# A nanobody against an ABM domain-containing protein from Glomerellales

A glutamate on one of the target's helices places a negative charge beside a largely hydrophobic stretch of helix and strand. This is the site our nanobody faces on an ABM domain-containing protein from Glomerellales. Every structure and binding outcome here is computed, and none is measured.

Target sequence: MGTDQIDLVAIITPKKGQTERFLSLFAACAAHAEKSEPGTLRYRIHRGKRDETSGAEELVVCETYENAAALQTHLAGAHVKAMVGEIEAGTLTENVKVIHVTPGAGYERARF

Starting nanobody: EVQLVESGGGLVQAGGSLRLSCVASGITRPRIVLAWYRQPPGNERDWVATILLGITVYADSVKGRFTVSRDNAKNTLYLQMNSLEPEDTATYYCWDFRSGIWGQGTLVTVSS

Co-folded model of the target and the binder:
């Protein structure tokens, strides 16, 4: 029952013109995680609809790790280091917020 | 150039507490990811804790006893260590995710 599981939601505001680059860097992280990080159970990015008034665009990342060690393994990966490096340089994003989430309510329907 | 200097180590009896500090210099923007590692005598470095923006995660062996925090104004990462056990004896290092730079370490010895 994943009491050790870590669920994160990140809200990303890319700098103007940087959305596709962010998605590209994220995709490299996701490809590596899918192939080589069995403890990264969920790693998805969703594009918010562009705000018609401001032109602003938000990205929503949903991440699930088997435990804290799995999260640390993911963060130490070369692709994640590259993406985080661009974020820290201030060239890729206007803002990044990361939220540790736990189940509140609702359901997920199984598919066969 | 990024430099990290750890301090606060020393000799403490089991059950005691210590607070470690890691002061970073040579950085222009607050770091998104910083970590504590430790190297027990004769062993490899083990991950201890990571701070990712406002999210903290801990290795199972220290969870509930150690607390990581940061003061961005002072470029300082802290590790509050409580309920220390002899198995916590190690040299403690802070690690800058972006640069890959380690500090010189601060020795913690926990006597029984």
């Amino acid at each position: 029952m994943g009491t050790d599981q870590i669920d994160l939601v990140a809200i990303i505001t890319p700098k103007k013109g940087q959305t596709e680059r962010f998605l590209s860097l994220f995709a490299a992280c996701a490809a590596h995680a899918e192939k080589s990080e069995p403890g990264t159970l969920r790693y998805r990015i969703h594009r918010g609809k562009r705000d018609e008034t401001s032109g602003a665009e938000e990205l929503v990342v949903c991440e699930t790790y088997e435990n804290a060690a799995a999260l640390q393994t993911h963060l130490a990966g070369a692709h994640v280091k590259a993406m985080v490096g661009e974020i820290e340089a201030g060239t890729l994003t206007e803002n990044v917020k990361v939220i540790h989430v736990t189940p509140g309510a609702g359901y997920e329907r199984a598919r066969f | 150039e990024v430099q990290l200097v750890e301090s606060g180590g020393g000799l403490v009896q089991a059950g005691g507490s210590l607070r470690l500090s890691c002061v970073a210099s040579g950085i222009t923007r607050p770091r998104i990811v910083l970590a504590w590692y430790r190297q027990p005598p004769g062993n490899e470095r083990d991950w201890v804790a990571t701070i990712l923006l406002g999210i903290t995660v801990y290795a199972d062996s220290v969870k509930g006893r150690f607390t990581v925090s940061r003061d961005n104004a002072k470029n300082t990462l802290y590790l509050q260590m409580n309920s220390l056990e002899p198995e916590d004896t190690a040299t403690y290092y802070c690690w800058d995710f972006r640069s890959g730079i380690w500090g010189q370490g601060t020795l913690v010895t926990v006597s029984s």

Residues are numbered sequentially along each chain, without an antibody scheme, which makes that glutamate Glu88. All changes are in the binder. Each design is built on the current lead, initially the starting nanobody, and its changes are kept only if predicted binding improves.

## I55V/F97W

The binder's Ile55 (CDR2) rests on target Val98, Ile99 and His100, while its Phe97 (CDR3) covers target Leu75, Ala76, Val80, Lys81 and Val84. The changes make no appreciable difference to predicted binding.

Val55 adds target Leu8, and Trp97 hydrogen-bonds to the target's Leu75 backbone. However, binder Tyr37 and Trp47 lose their hydrogen bonds to target Gln72, so gains and losses may cancel.

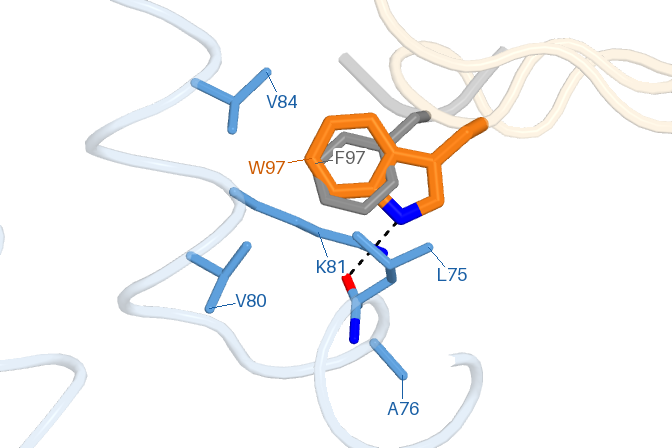
F97W beside target Leu75, Lys81 and Val84, with the old side chain gray, the new one orange and target residues blue. Throughout, dashed lines are the polar contacts of just the one model drawn; the discussion ignores those that don't recur across predictions.

## I55V/F97Y

The same strand-facing Ile55 becomes valine, and helix-facing Phe97 becomes tyrosine. In the prediction, this design performs like the current lead.

Tyr97 also bonds to the target's Leu75 backbone, while binder Tyr37 again loses its bond to target Gln72. A polar group on the ring seems to bring no net gain.

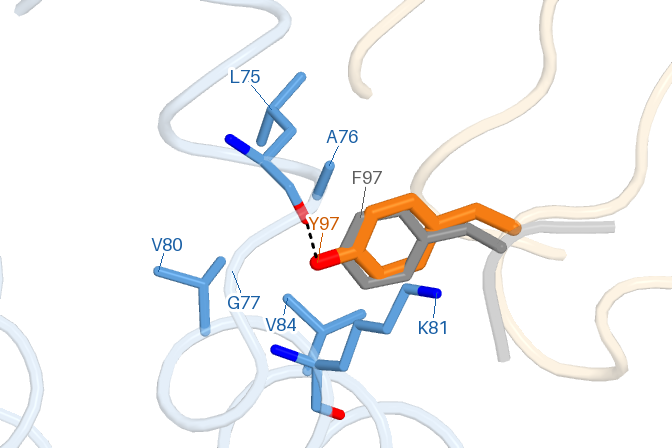
F97Y beside target Leu75, Lys81 and Val84.

## R98V

The binder's Arg98 (CDR3) lies against target Gly85 and Glu88 without forming a salt bridge. Carrying R98V, the binder has a stronger predicted interaction and becomes the current lead.

Val98 keeps those contacts and adds target Val84, although binder Asp96 now sits near the like-charged Glu88. A compact, nonpolar side chain probably suits this helix surface better than a long, charged one.

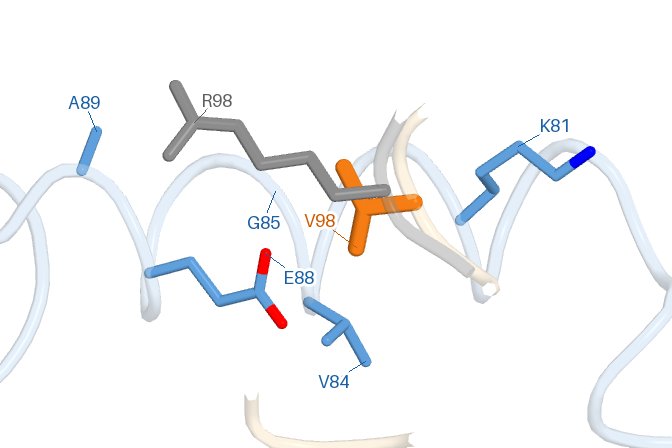
R98V near target Val84, Gly85 and Glu88.

## I32W

The binder's Ile32 (CDR1) nestles against target Val84, Ile87 and Glu88, with a backbone hydrogen bond to Glu88. With tryptophan here, the binder is expected to hold the target more loosely.

Trp32 keeps all of this and even reaches target Val96. The contacts do not explain the decline, though the large ring may fit awkwardly.

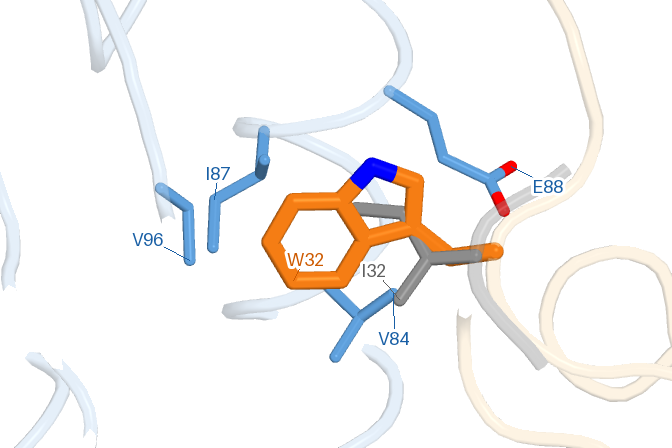
I32W among target Val84, Ile87, Glu88 and Val96.

## R31K/V98A

The binder's Arg31 (CDR1) forms a salt bridge with target Glu88, and its Val98 touches target Val84, Gly85 and Glu88. Once both changes are introduced, predicted binding tightens, and this becomes the current lead.

Lys31 keeps the salt bridge and also packs against Glu88, while Ala98 only grazes the helix. Binder Phe97 loses target Val80 and Lys81. This design alone cannot assign the credit.

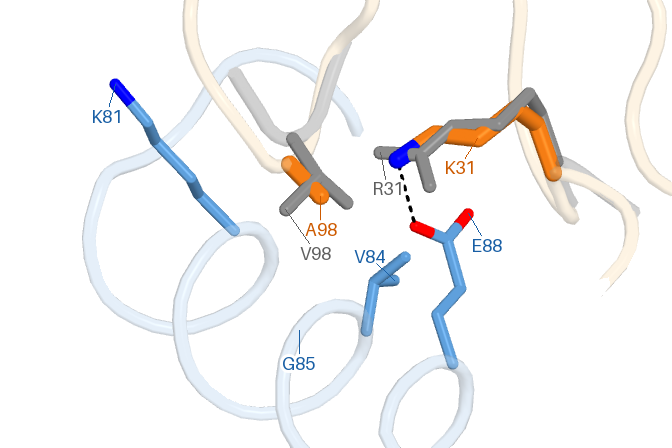
V98A and R31K near target Val84, Gly85 and Glu88.

## K31R

Lys31, which packs and pairs with target Glu88, returns to arginine while binder Ala98 stays. K31R is predicted to be a large setback.

The salt bridge survives, but the packing against Glu88 goes, and binder Val33 shifts from target Val84 to Leu75. This reversal isolates position 31: lysine matters here, perhaps because its slimmer tip lets the loop settle closer.

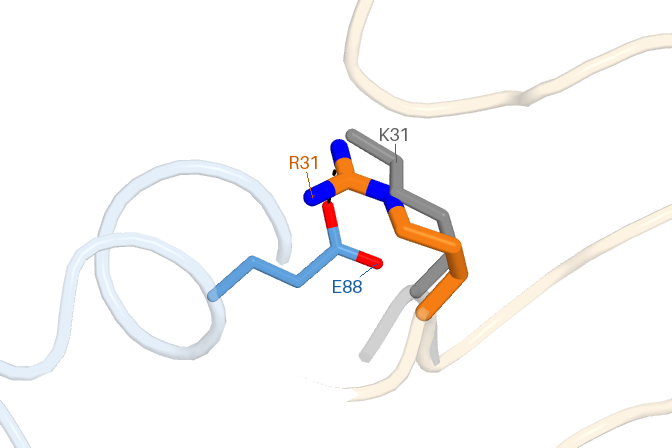
K31R beside target Glu88.

## D96N/G100E

In CDR3, Asp96 sits near the like-charged target Glu88, and Gly100 brushes target Lys81. Together, the changes leave predicted binding about where it was.

Asn96 removes the like-charge pairing, and Glu100 forms a salt bridge with Lys81. Both look attractive, but water may screen these charges enough that they count for little.

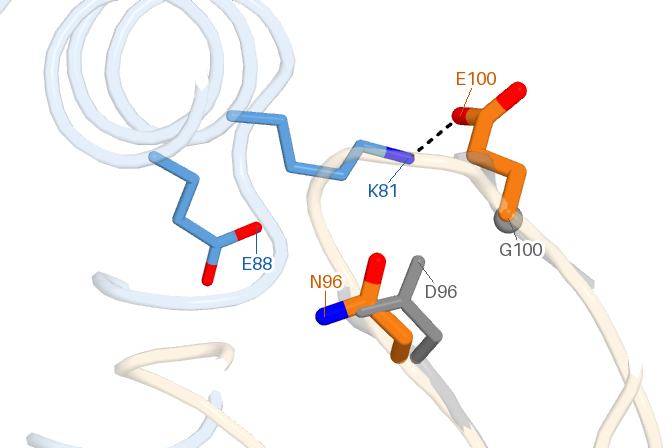
D96N and G100E with target Lys81 and Glu88.

## I32P/T50R

The binder's Ile32 packs on target Ile87 and bonds through its backbone to Glu88, while its Thr50 (CDR2) hydrogen-bonds to target Gln72. The design falls far short of the current lead in predicted binding.

No reliable bound arrangement emerges, so new contacts cannot be read. Proline restricts the backbone and lacks an amide hydrogen, and arginine may crowd Gln72. Either could be responsible.

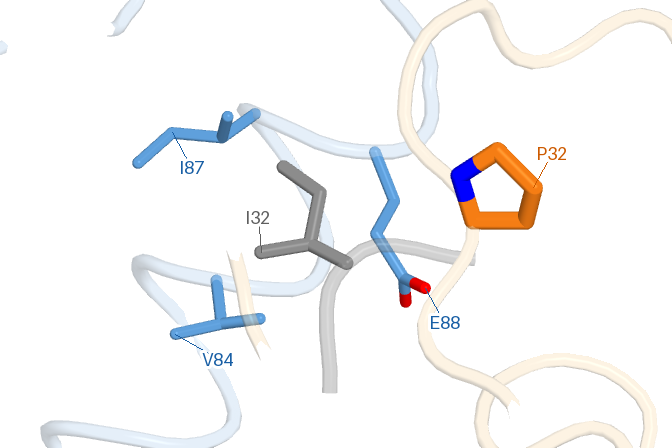
I32P near target Val84, Ile87 and Glu88.

## R29F/V33D

In CDR1, Arg29 lies on target Ala89 and Gly90, and Val33 touches target Val84. With these changes, the modelled interaction is much weaker than the current lead's.

Phe29 retains only Ala89. Asp33 gains a backbone hydrogen bond to target Glu88 but brings its negative charge close, and binder Asp60 approaches target Asp4. Repulsion is a plausible cause, though the changes are not separated.

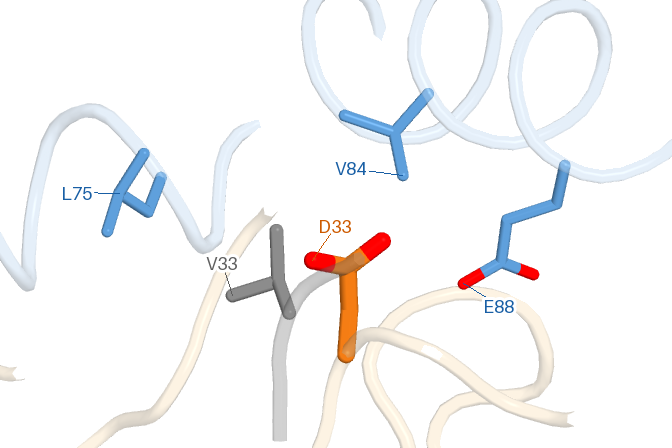
V33D near target Leu75, Val84 and Glu88.

## V33A

The binder's Val33, resting against target Val84, shrinks to alanine. The design is predicted to bind more tightly and becomes the current lead.

Ala33 hardly touches the target, but binder Leu52 now meets target Leu75, and binder Ala98 meets Val84. Removing bulk without adding charge probably lets these neighbors move in.

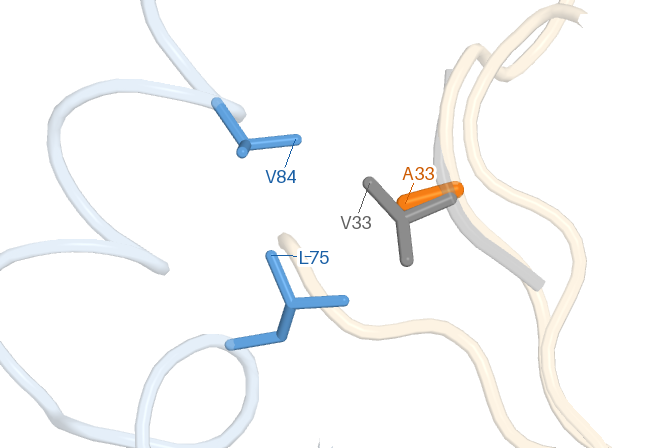
V33A near target Leu75 and Val84.

## I32V

Ile32, set against target Val84, Ile87 and Glu88, loses a methyl group. The binder is computed to be neither tighter nor weaker.

Val32 keeps that packing and the backbone hydrogen bond, suggesting that a slightly smaller aliphatic side chain suffices.

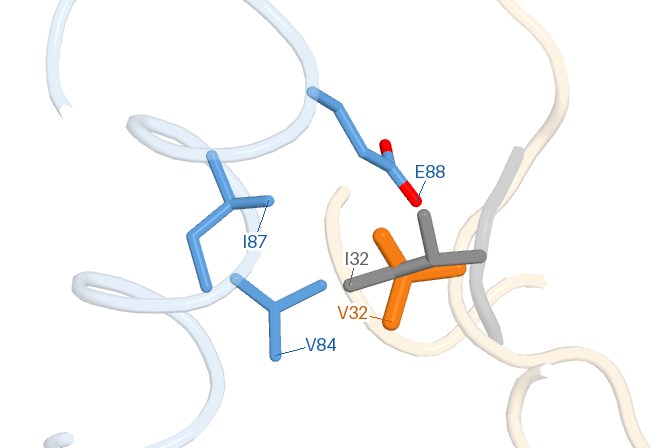
I32V among target Val84, Ile87 and Glu88.

## V57Y

The binder's Val57 (CDR2) touches target Leu71. V57Y is predicted to be a wash.

Tyr57 spreads over target Ala68, Leu71, Gln72 and Leu75 and hydrogen-bonds to Gln72, while binder Ala98 loses target Val84. A wider footprint need not improve the overall fit.

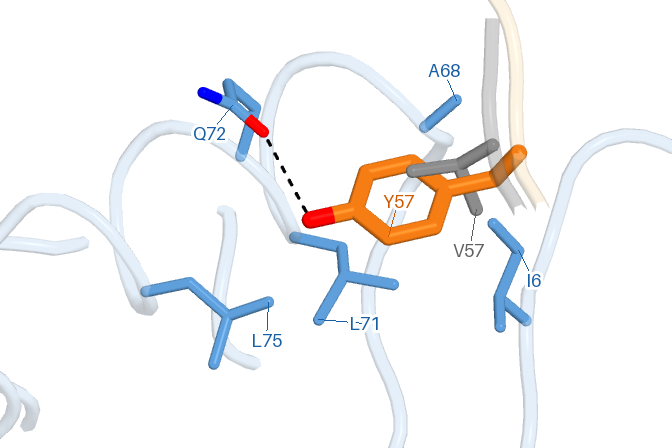
V57Y against target Ala68, Leu71, Gln72 and Leu75.

## K31V/W95G

The binder's Lys31 pairs with target Glu88, and its Trp95 (CDR3) rests on target Ala76. The changes make predicted binding far worse.

Val31 touches Glu88 but cannot form a salt bridge, Gly95 makes no stable contact, and binder Leu52 leaves target Leu75. The loss fits a preference for lysine at 31, although removing tryptophan could also loosen CDR3.

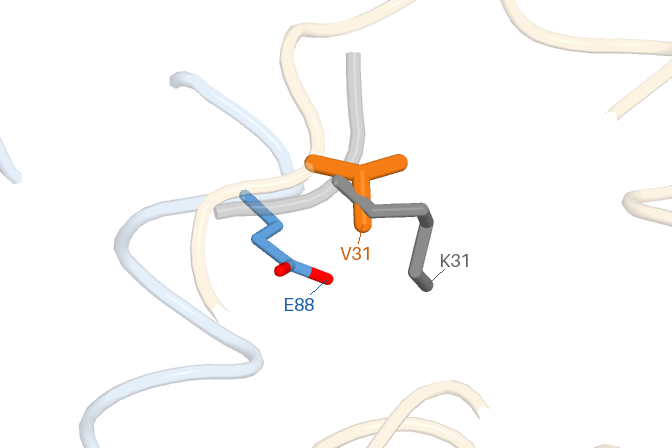
K31V beside target Glu88.

## Y58P

The binder's Tyr58 (CDR2) only skims target Ala68. With proline there, the design matches the current lead in the prediction.

Pro58 is just as peripheral, which probably explains why so drastic a change is tolerated.

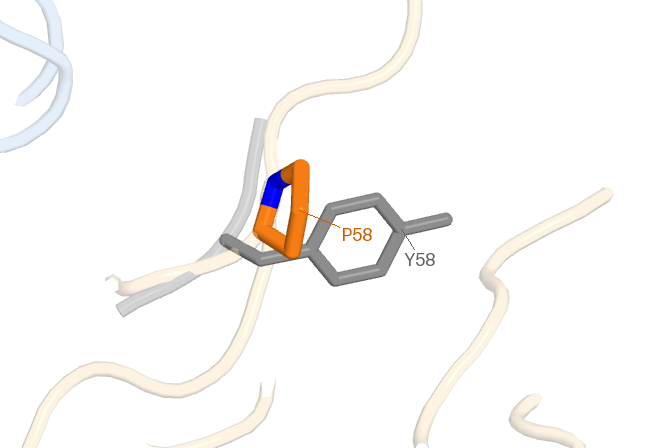
Y58P, with no target residue close enough to be drawn.

## V57F/G100L

The binder's Val57 contacts target Leu71, and its Gly100 lies at the fringe of target Lys81. Carrying both changes, the binder forms a modelled interaction on a par with the current lead's.

Phe57 covers target Ala68, Leu71, Gln72 and Leu75, much as tyrosine did, and Leu100 leans on Lys81. Their separate effects could be small or opposed.

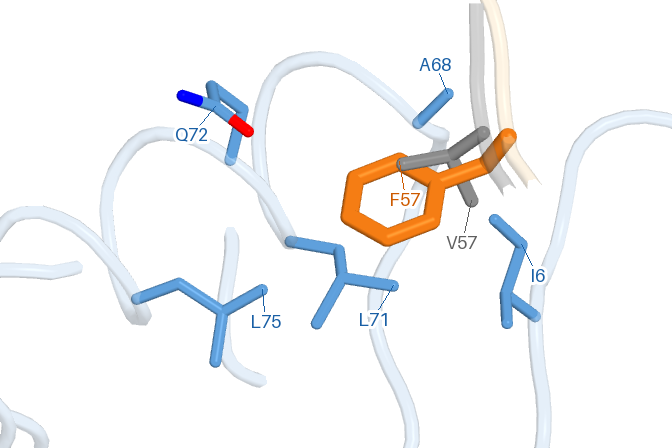
V57F against target Ala68, Leu71, Gln72 and Leu75.

## G100L

Now Gly100, barely within reach of target Lys81, changes alone. This design is expected to bind more loosely.

Leu100 packs on Lys81 but, unlike glutamate, offers it no charge partner, perhaps too little return for giving up glycine's flexibility. Phe57 may have offset that cost in the previous design.

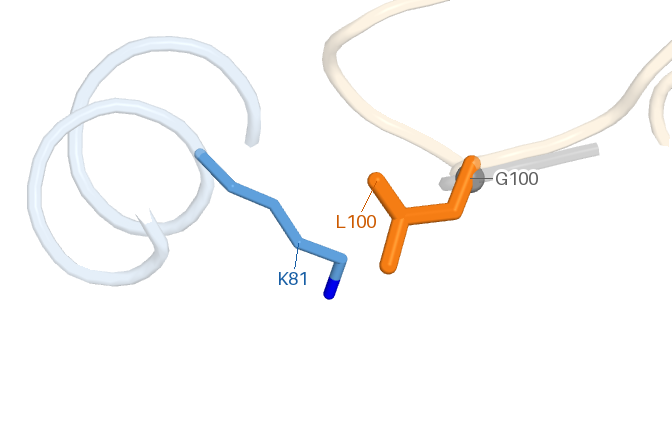
G100L beside target Lys81.

## I32L

Ile32, packed against target Val84, Ile87 and Glu88, becomes its isomer leucine. Predicted binding is neither stronger nor weaker.

Leu32 preserves the packing and backbone hydrogen bond. Given the valine and tryptophan results, moderate size seems to matter more than branching.

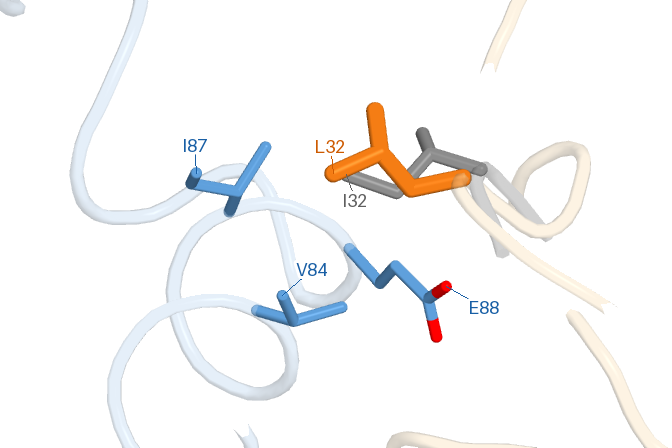
I32L among target Val84, Ile87 and Glu88.

## L52S/L53F

In CDR2, Leu52 contacts target Leu75, and Leu53 lies on target Val96 and Val98. The pair of changes is predicted to be roughly neutral.

Ser52 largely lets go of Leu75, while Phe53 adds target Ile87. The larger ring may compensate for the lost packing.

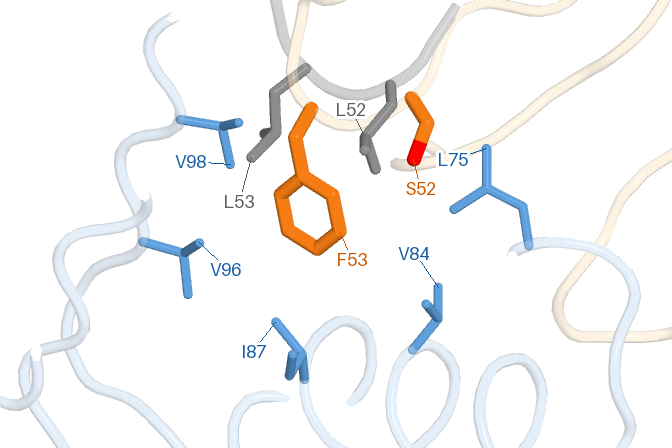
L53F and L52S near target Leu75, Ile87, Val96 and Val98.

## What this target wants from a binder

The best design carries R31K/V33A/R98A. It has a confidently modelled interface and is predicted to bind far better than the starting nanobody.

Final sequence: EVQLVESGGGLVQAGGSLRLSCVASGITRPKIALAWYRQPPGNERDWVATILLGITVYADSVKGRFTVSRDNAKNTLYLQMNSLEPEDTATYYCWDFASGIWGQGTLVTVSS

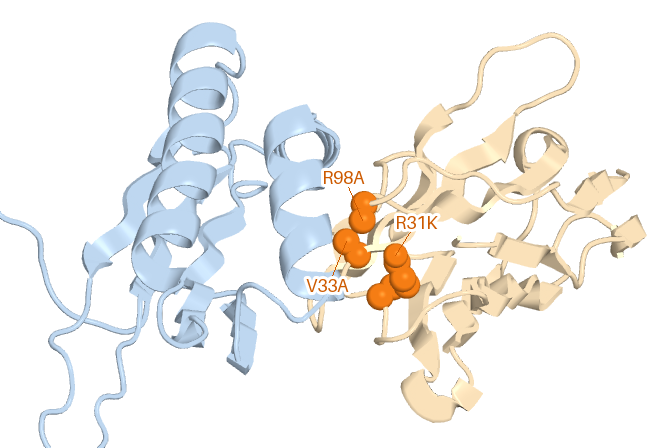
The final complex, with the target pale blue, the binder pale orange and side chains that differ from the start as orange spheres.

The predictions favor a binder organized around target Glu88. That means lysine at binder position 31 for packing and a salt bridge, and a medium aliphatic residue at 32 against target Val84 and Ile87. Small, uncharged side chains at binder 33 and 98 appear to let the surfaces close.

Elsewhere, binder Tyr37, Trp47 and Thr50 hydrogen-bond to target Gln72. Hydrophobic residues at binder 53 and 55 cover the target's strand, while Leu52, Trp95 and an aromatic at 97 meet the helix around target Leu75 and Ala76. Binder positions 57 and 58 are tolerant of the changes tried.

The predictions argue against arginine at binder 31, tryptophan at 32 and leucine alone at 100. Proline at 32, arginine at 50, phenylalanine at 29, aspartate at 33, valine at 31 and glycine at 95 are also suspect, though each appears only in a pair. On this surface, the models reward a close fit more than added contacts.